The target was an OmpA family protein from Planctomycetota, possibly a single domain of it. The site combined a stretch of strands with a nearby loop and helix, and the binder was a 125-residue nanobody.

Target sequence: MMRRNLLMVVAGMAVSFSVLGCSNNIETENALLKTENGELRTQYKEATSALQAADDDLSRTRGDLRNEQDRSEALQTALDTRPETINVFENIAGVDVELRDKNLALTVASDLLFNSGSATLKNSAKGTLSNVASALNSTYPNQSIVIMGYTDTDKITKSKFKSNWHLAFDRAWSVRDFLVSKGVNKERIAIESWGPTKPLATKAASRRVDIVVVDD

Starting nanobody: DVQLVESGGGLVQPGGSLRLSCAASGRTISTQATGWFRQAPGKAREFVVAISFNGKTDDAVSLEGRFTISRDNAKNTVYLQINSLRPEDTAVYYCASSPGLGYPGQIKPEKYSYWGQGTLVTVSS

Predicted starting complex, target first:
């Protein structure tokens, strides 16, 4: 980089201006180069940090993908190897079936089974429960059964029941009595009332009776 | 093959209202349970409201009745009306459908067979 230099030519009184001008241009150029070097080093560090961040994001994304693939594969294996006994229960209208750890859990909405504030089974519910009883006896003839009653969180205001726990208990008892009348051994059945303590996302879903088959 | 397409998302101010649409093709929604779910960033997908095949509706208690589902069988479309919007309602909203779902299955995301891609609702804070 060349800058214009001033030439001073004076006999005996001349001062060479070019040396001072070159010195100032060199100092300015050195300062600009130091600044540029600093900026390039900063840009390199920023680029390296961005690359590391991208690599970390890629690693996390690959981990998430692997977890989803593992979940999908496990679900498919569970569907392919699910015991034929679960299929029997899934064919029963009005019954929600799931596995809780190793235990088969059947859930029936209380609105399918009972009128509001009542623990007396509807006639329309008896077909569903007859099918449940038949499937329990054929598939799980010796296992223990726990029938669990639940309500929503609304307070009882229009029934004879002292609390939601009492209503939930009597509802579970009515289901138990019906299953016994259909040949389920009464000595296999225990009853739990959870009342309003285990609400689900909606009131309708919260009002339910669970029938859980447990290993002895 | 069933496709669900959500629409109607956008930016709204707190206290405002919004109506989301879920247009279905390939199957008639009058034979389906249809639910709305939402997912805020970094959170699990949350049940909002559902309509069963027989037209009964059920909404999440935590949402205090601010969310209403309706169905137009002629347009094969389900709607979500959101009132009194709050900043915590900011999420991607998904519609889902499945035949034969009842309680409690219709509050469970894993019980739904068909899902839309979602529509973003942002409530300014």

All structures and binding outcomes here were computed, not measured. Numbering is sequential along each chain rather than by an antibody scheme, and residues are the binder's unless marked as the target's.

Initially, CDR3 reached from the target's acidic D96 and E98 to its nonpolar L200, A204 and A205. Framework residues F47 and V61 joined D58 of CDR2 around target T202.

The first design, Y103K+G105R, changed a CDR3 tyrosine lying against target A204 and A205 and a glycine grazing target D96. It was predicted to be strongly deleterious. No reliable complex emerged, perhaps because lysine suited the alanines poorly or arginine lacked room.

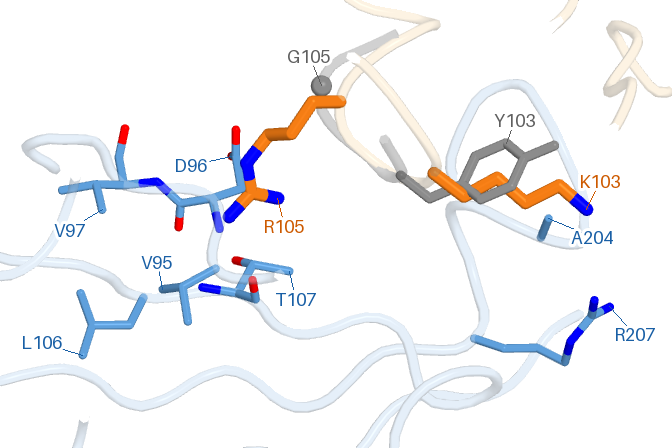
Y103K+G105R overlaid on the earlier pose near target D96 and A204, with old side chains gray, new ones orange and target residues blue. Dashes in these pictures mark polar contacts in a single prediction; the text follows the consensus of the predictions, so the two can differ.

Y103I+I107M altered the same tyrosine and a CDR3 isoleucine resting on target L200 and A205. This was a poorer predicted binder than the start. Both positions kept their partners, while I103 added target A109 and M107 added target A201, so the contacts did not explain the decline.

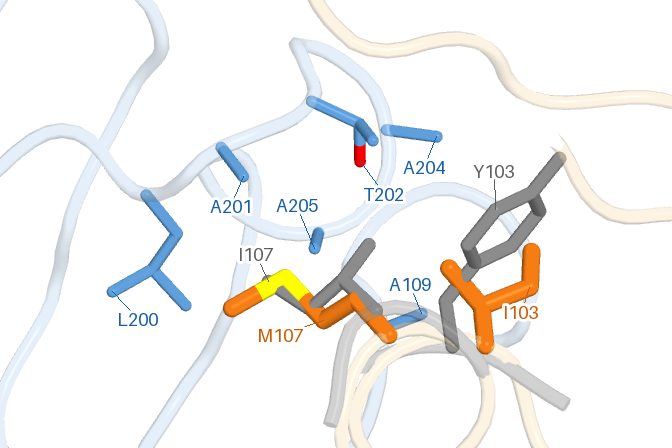
Y103I+I107M beside target A109, L200, A201 and A205.

G105F+K108F replaced the glycine near target D96 and a CDR3 lysine salt-bridged to target D96 and E98. The pair was computed to be highly unfavorable. The nanobody could not be placed with confidence, plausibly because bulky rings could not replace charge pairing at an acidic patch.

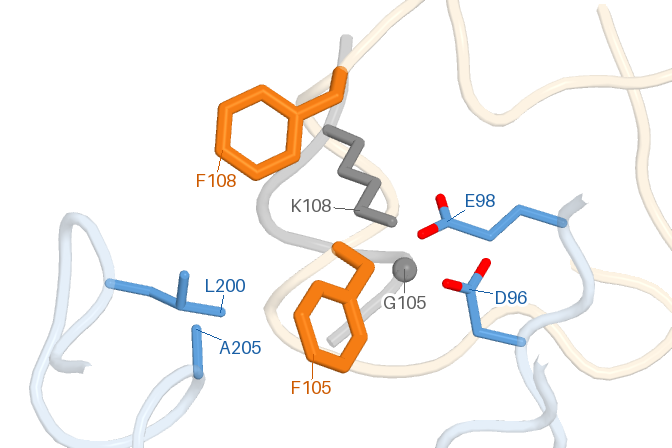
G105F+K108F near target D96 and E98.

D58I+P104W+I107Q changed the aspartate hydrogen-bonded to target T202, the CDR3 proline against target D96, T107 and A205, and the isoleucine on target L200. A much weaker binder was expected. Its pose was uncertain, and a lost hydrogen bond, crowding or misplaced polarity could each have contributed.

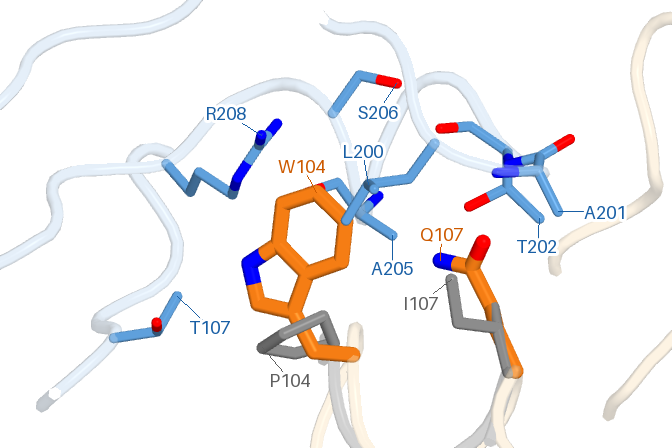
P104W and I107Q overlaid on the earlier pose near target T107, L200 and A205.

I107F+K111R varied that isoleucine and a CDR3 lysine bonded to target D96 and the backbone of target V97. It was predicted to be deleterious. Arginine preserved both interactions and phenylalanine additionally reached target A201, leaving no evident cause among the contacts.

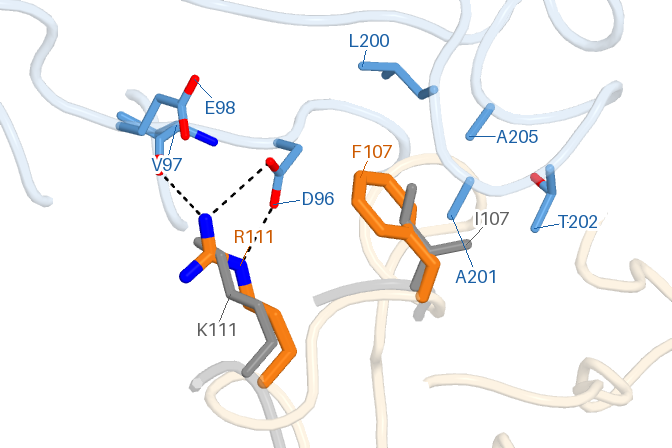
I107F+K111R with target D96, V97, L200 and A201.

Y103R+I107T exchanged two residues covering target L200, A204 and A205. It was a far poorer predicted binder, and the start remained the current lead. No dependable pose was found, suggesting that this nonpolar surface disfavored charged or small polar partners.

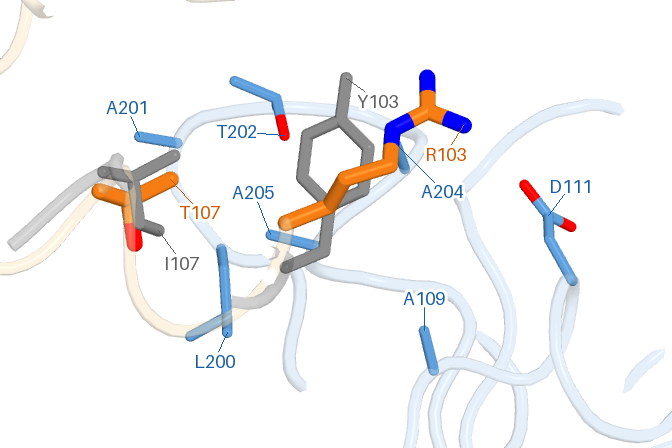
Y103R+I107T near target L200, A204 and A205.

F53V+P104L changed a CDR2 phenylalanine without lasting target contact and the proline on target D96, T107 and A205. It was predicted to be strongly beneficial and became the current lead. L104 kept proline's partners and added target V108 and A109, while I107 gained target A201 and K111 lost its hydrogen bond to target V97. Leucine probably filled the strand surface better, since V53 made no steady contact, but neither substitution was tested alone.

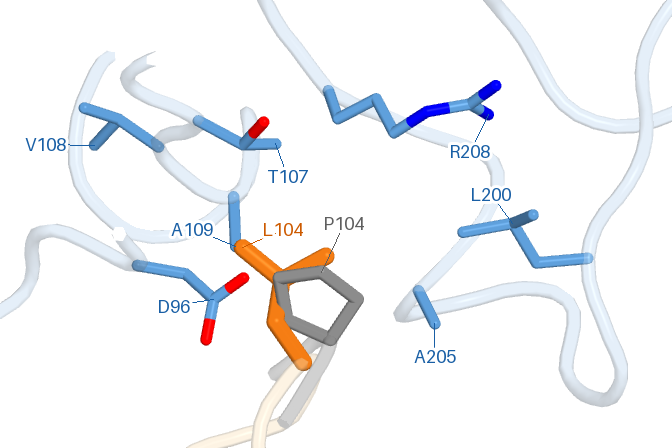
P104L against target T107, V108 and A109.

L104M+G105N replaced that leucine on the target strands and the adjacent glycine, now without a steady partner. The result was expected to be a weaker binder than the current lead. M104 traded target V108 and A109 for target L200 and R208, and N105 only brushed target D96. Loss of the D58 hydrogen bond and K111 salt bridge may have contributed.

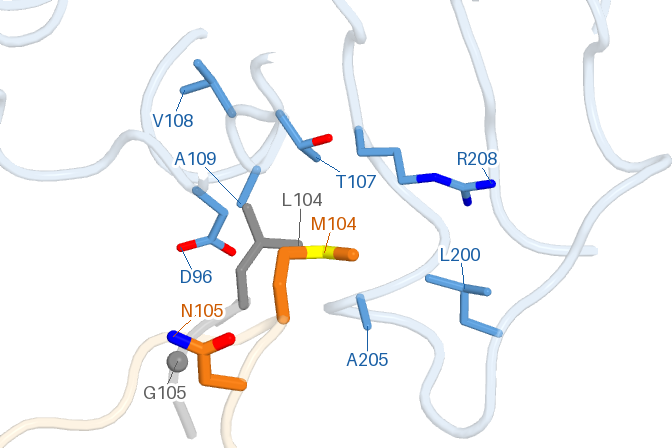
L104M+G105N among target D96, A109, L200 and R208.

D58A+I107R changed the hydrogen-bond partner of target T202 and the isoleucine against target L200, A201 and A205. It was predicted to be severely damaging. No convincing complex formed, possibly because a polar anchor vanished as charge arrived on a nonpolar patch.

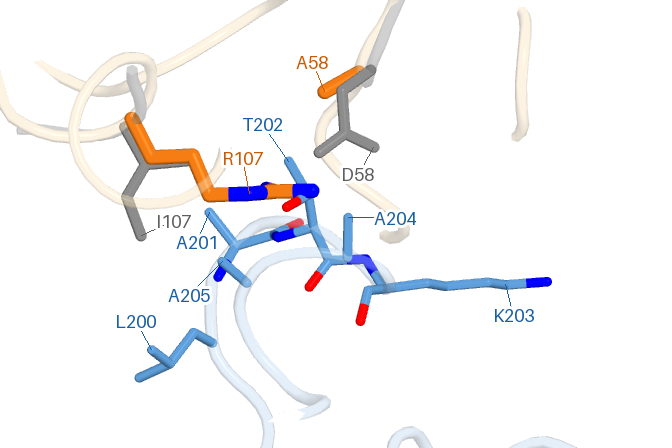
D58A+I107R overlaid on the earlier pose near target L200, T202 and A205.

D58Y+I107Y+K111N revisited those two contacts along with the lysine paired with target D96. This was computed to be very unfavorable. The binding mode was unresolved; the tyrosines may have crowded the target loop while asparagine gave up the salt bridge.

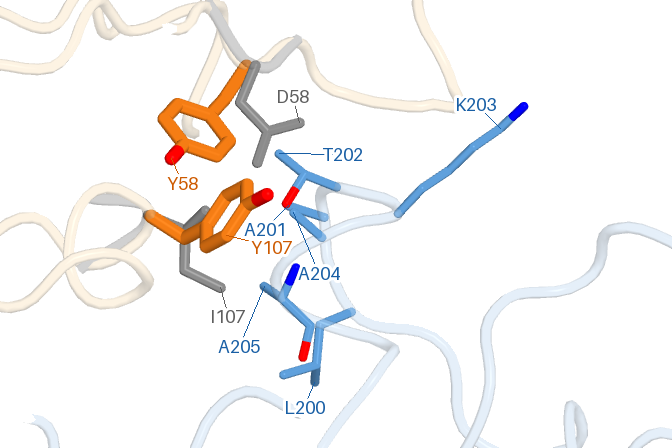
D58Y and I107Y overlaid on the earlier pose along target L200 to A205.

In CDR2, D58G+D59N altered the aspartate bonded to target T202 and a neighbor skimming target A201 and T202. It was a poorer predicted binder. N59 remained peripheral and G58 scarcely reached the threonine, making the missing D58 side chain the likelier cause.

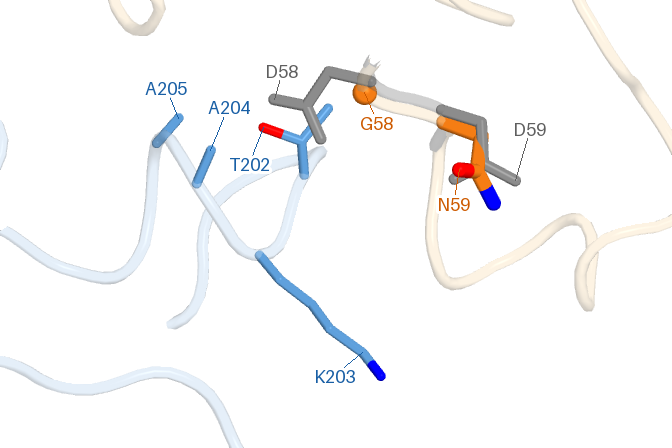
D58G+D59N beside target T202 and K203.

Y103K+L104W changed the tyrosine, now against target D111 and A204, and the leucine on the target strands. It was expected to be a far weaker binder. No trustworthy pose resulted. Tryptophan may have been too large, although Y103K had also appeared in an earlier steep decline.

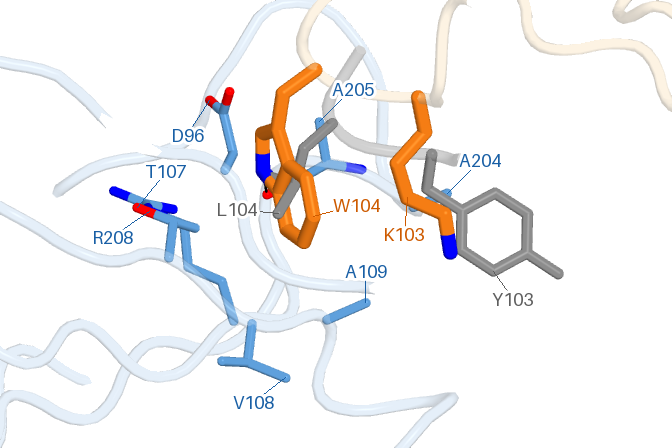
Y103K+L104W near target T107, A109 and A204.

V53F+L104M+G105N restored phenylalanine at a position without steady contact, and replaced the strand-facing leucine and its unengaged glycine neighbor. It was predicted to be advantageous and became the current lead. F53 now met target G94 and L112. The backbone of residues 102 to 105 and the N105 side chain hydrogen-bonded to target D96, which lost its salt bridges to K108 and K111. The same CDR3 pair had been unfavorable with V53, so phenylalanine mattered in this setting, perhaps by steadying a pose that let the loop cup the carboxylate.

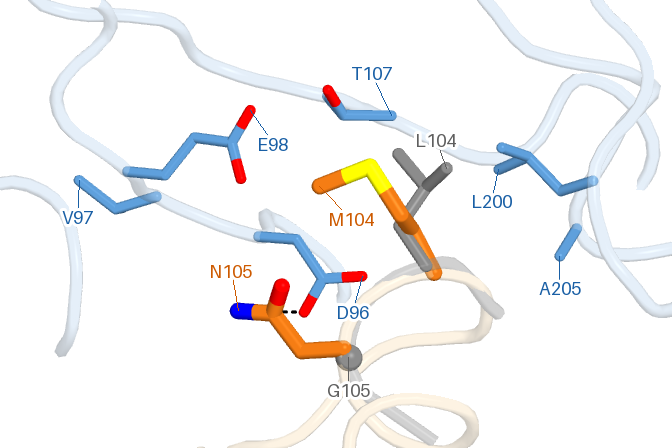
L104M and G105N near target D96, T107 and L200, with the old binder overlaid on the new pose.

D58H+E110Q+Y112W changed the partner of target T202 and two CDR3 residues lacking stable target contacts. It was computed to be unfavorable. Histidine kept the hydrogen bond and added target A204, and Y103 gained contacts, but F53 left target G94 and L112. That loss may have outweighed the gains.

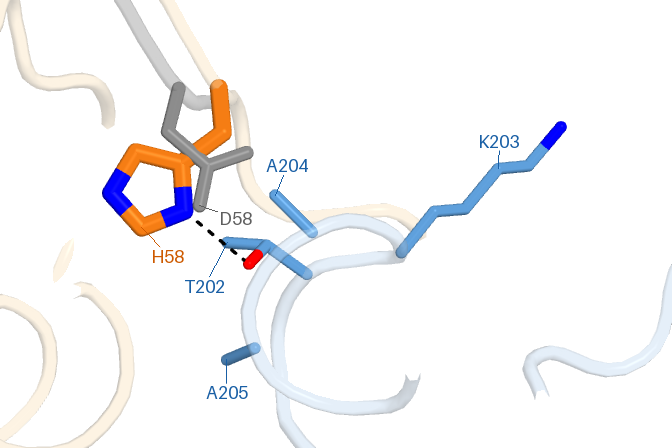
D58H beside target T202 and A204.

N54D+I107L altered a CDR2 asparagine grazing target L112 and the isoleucine on target L200 and A205. This was a better predicted binder and became the current lead. D54 stayed marginal, L107 retained only target A205, and M104 gained target E98. These small shifts did not clearly explain the improvement.

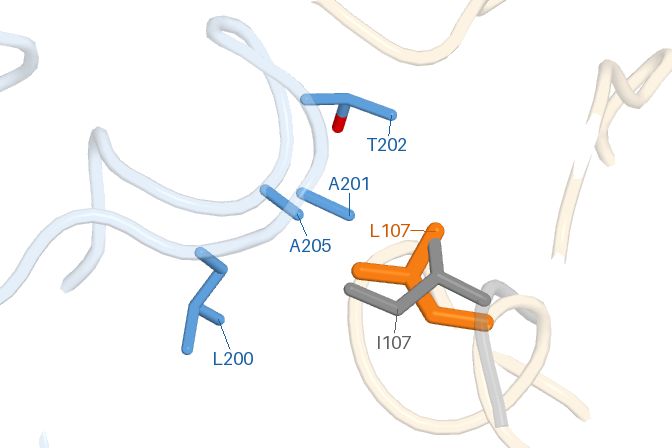
I107L near target L200 and A205.

The best design overall carried N54D+P104M+G105N+I107L. It was a far better predicted binder than the start, with a confidently modelled interface.

Final nanobody: DVQLVESGGGLVQPGGSLRLSCAASGRTISTQATGWFRQAPGKAREFVVAISFDGKTDDAVSLEGRFTISRDNAKNTVYLQINSLRPEDTAVYYCASSPGLGYMNQLKPEKYSYWGQGTLVTVSS

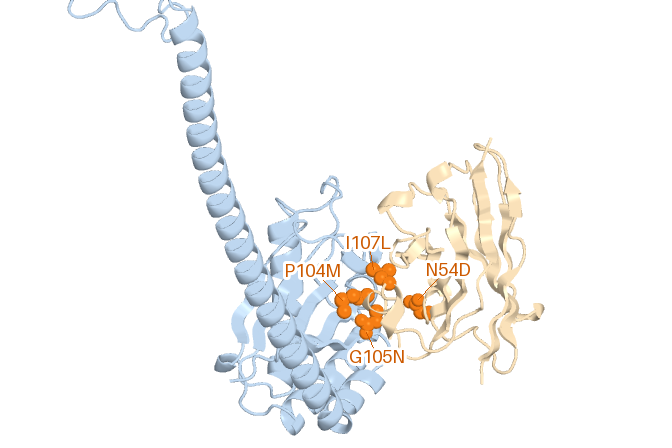
The final complex, with the target pale blue, the binder pale orange and side chains differing from the start as orange spheres.

The predictions favored a CDR3 that surrounded target D96 with hydrogen bonds from its backbone and N105, while K108 paired with target E98. They favored a nonaromatic hydrophobic residue at 104, either leucine or, alongside N105 and F53, methionine, with the F53 ring on target G94 and L112. The target's loop and helix were best served by Y103, leucine or isoleucine at 107, a D58 hydrogen bond to target T202, and the unvaried framework contacts of F47 and V61.

The substitutions to avoid, all judged only in combinations, were positive charge at 103, tryptophan at 104, arginine or phenylalanine at 105, polar or aromatic residues or methionine at 107, and replacement of D58 or K108.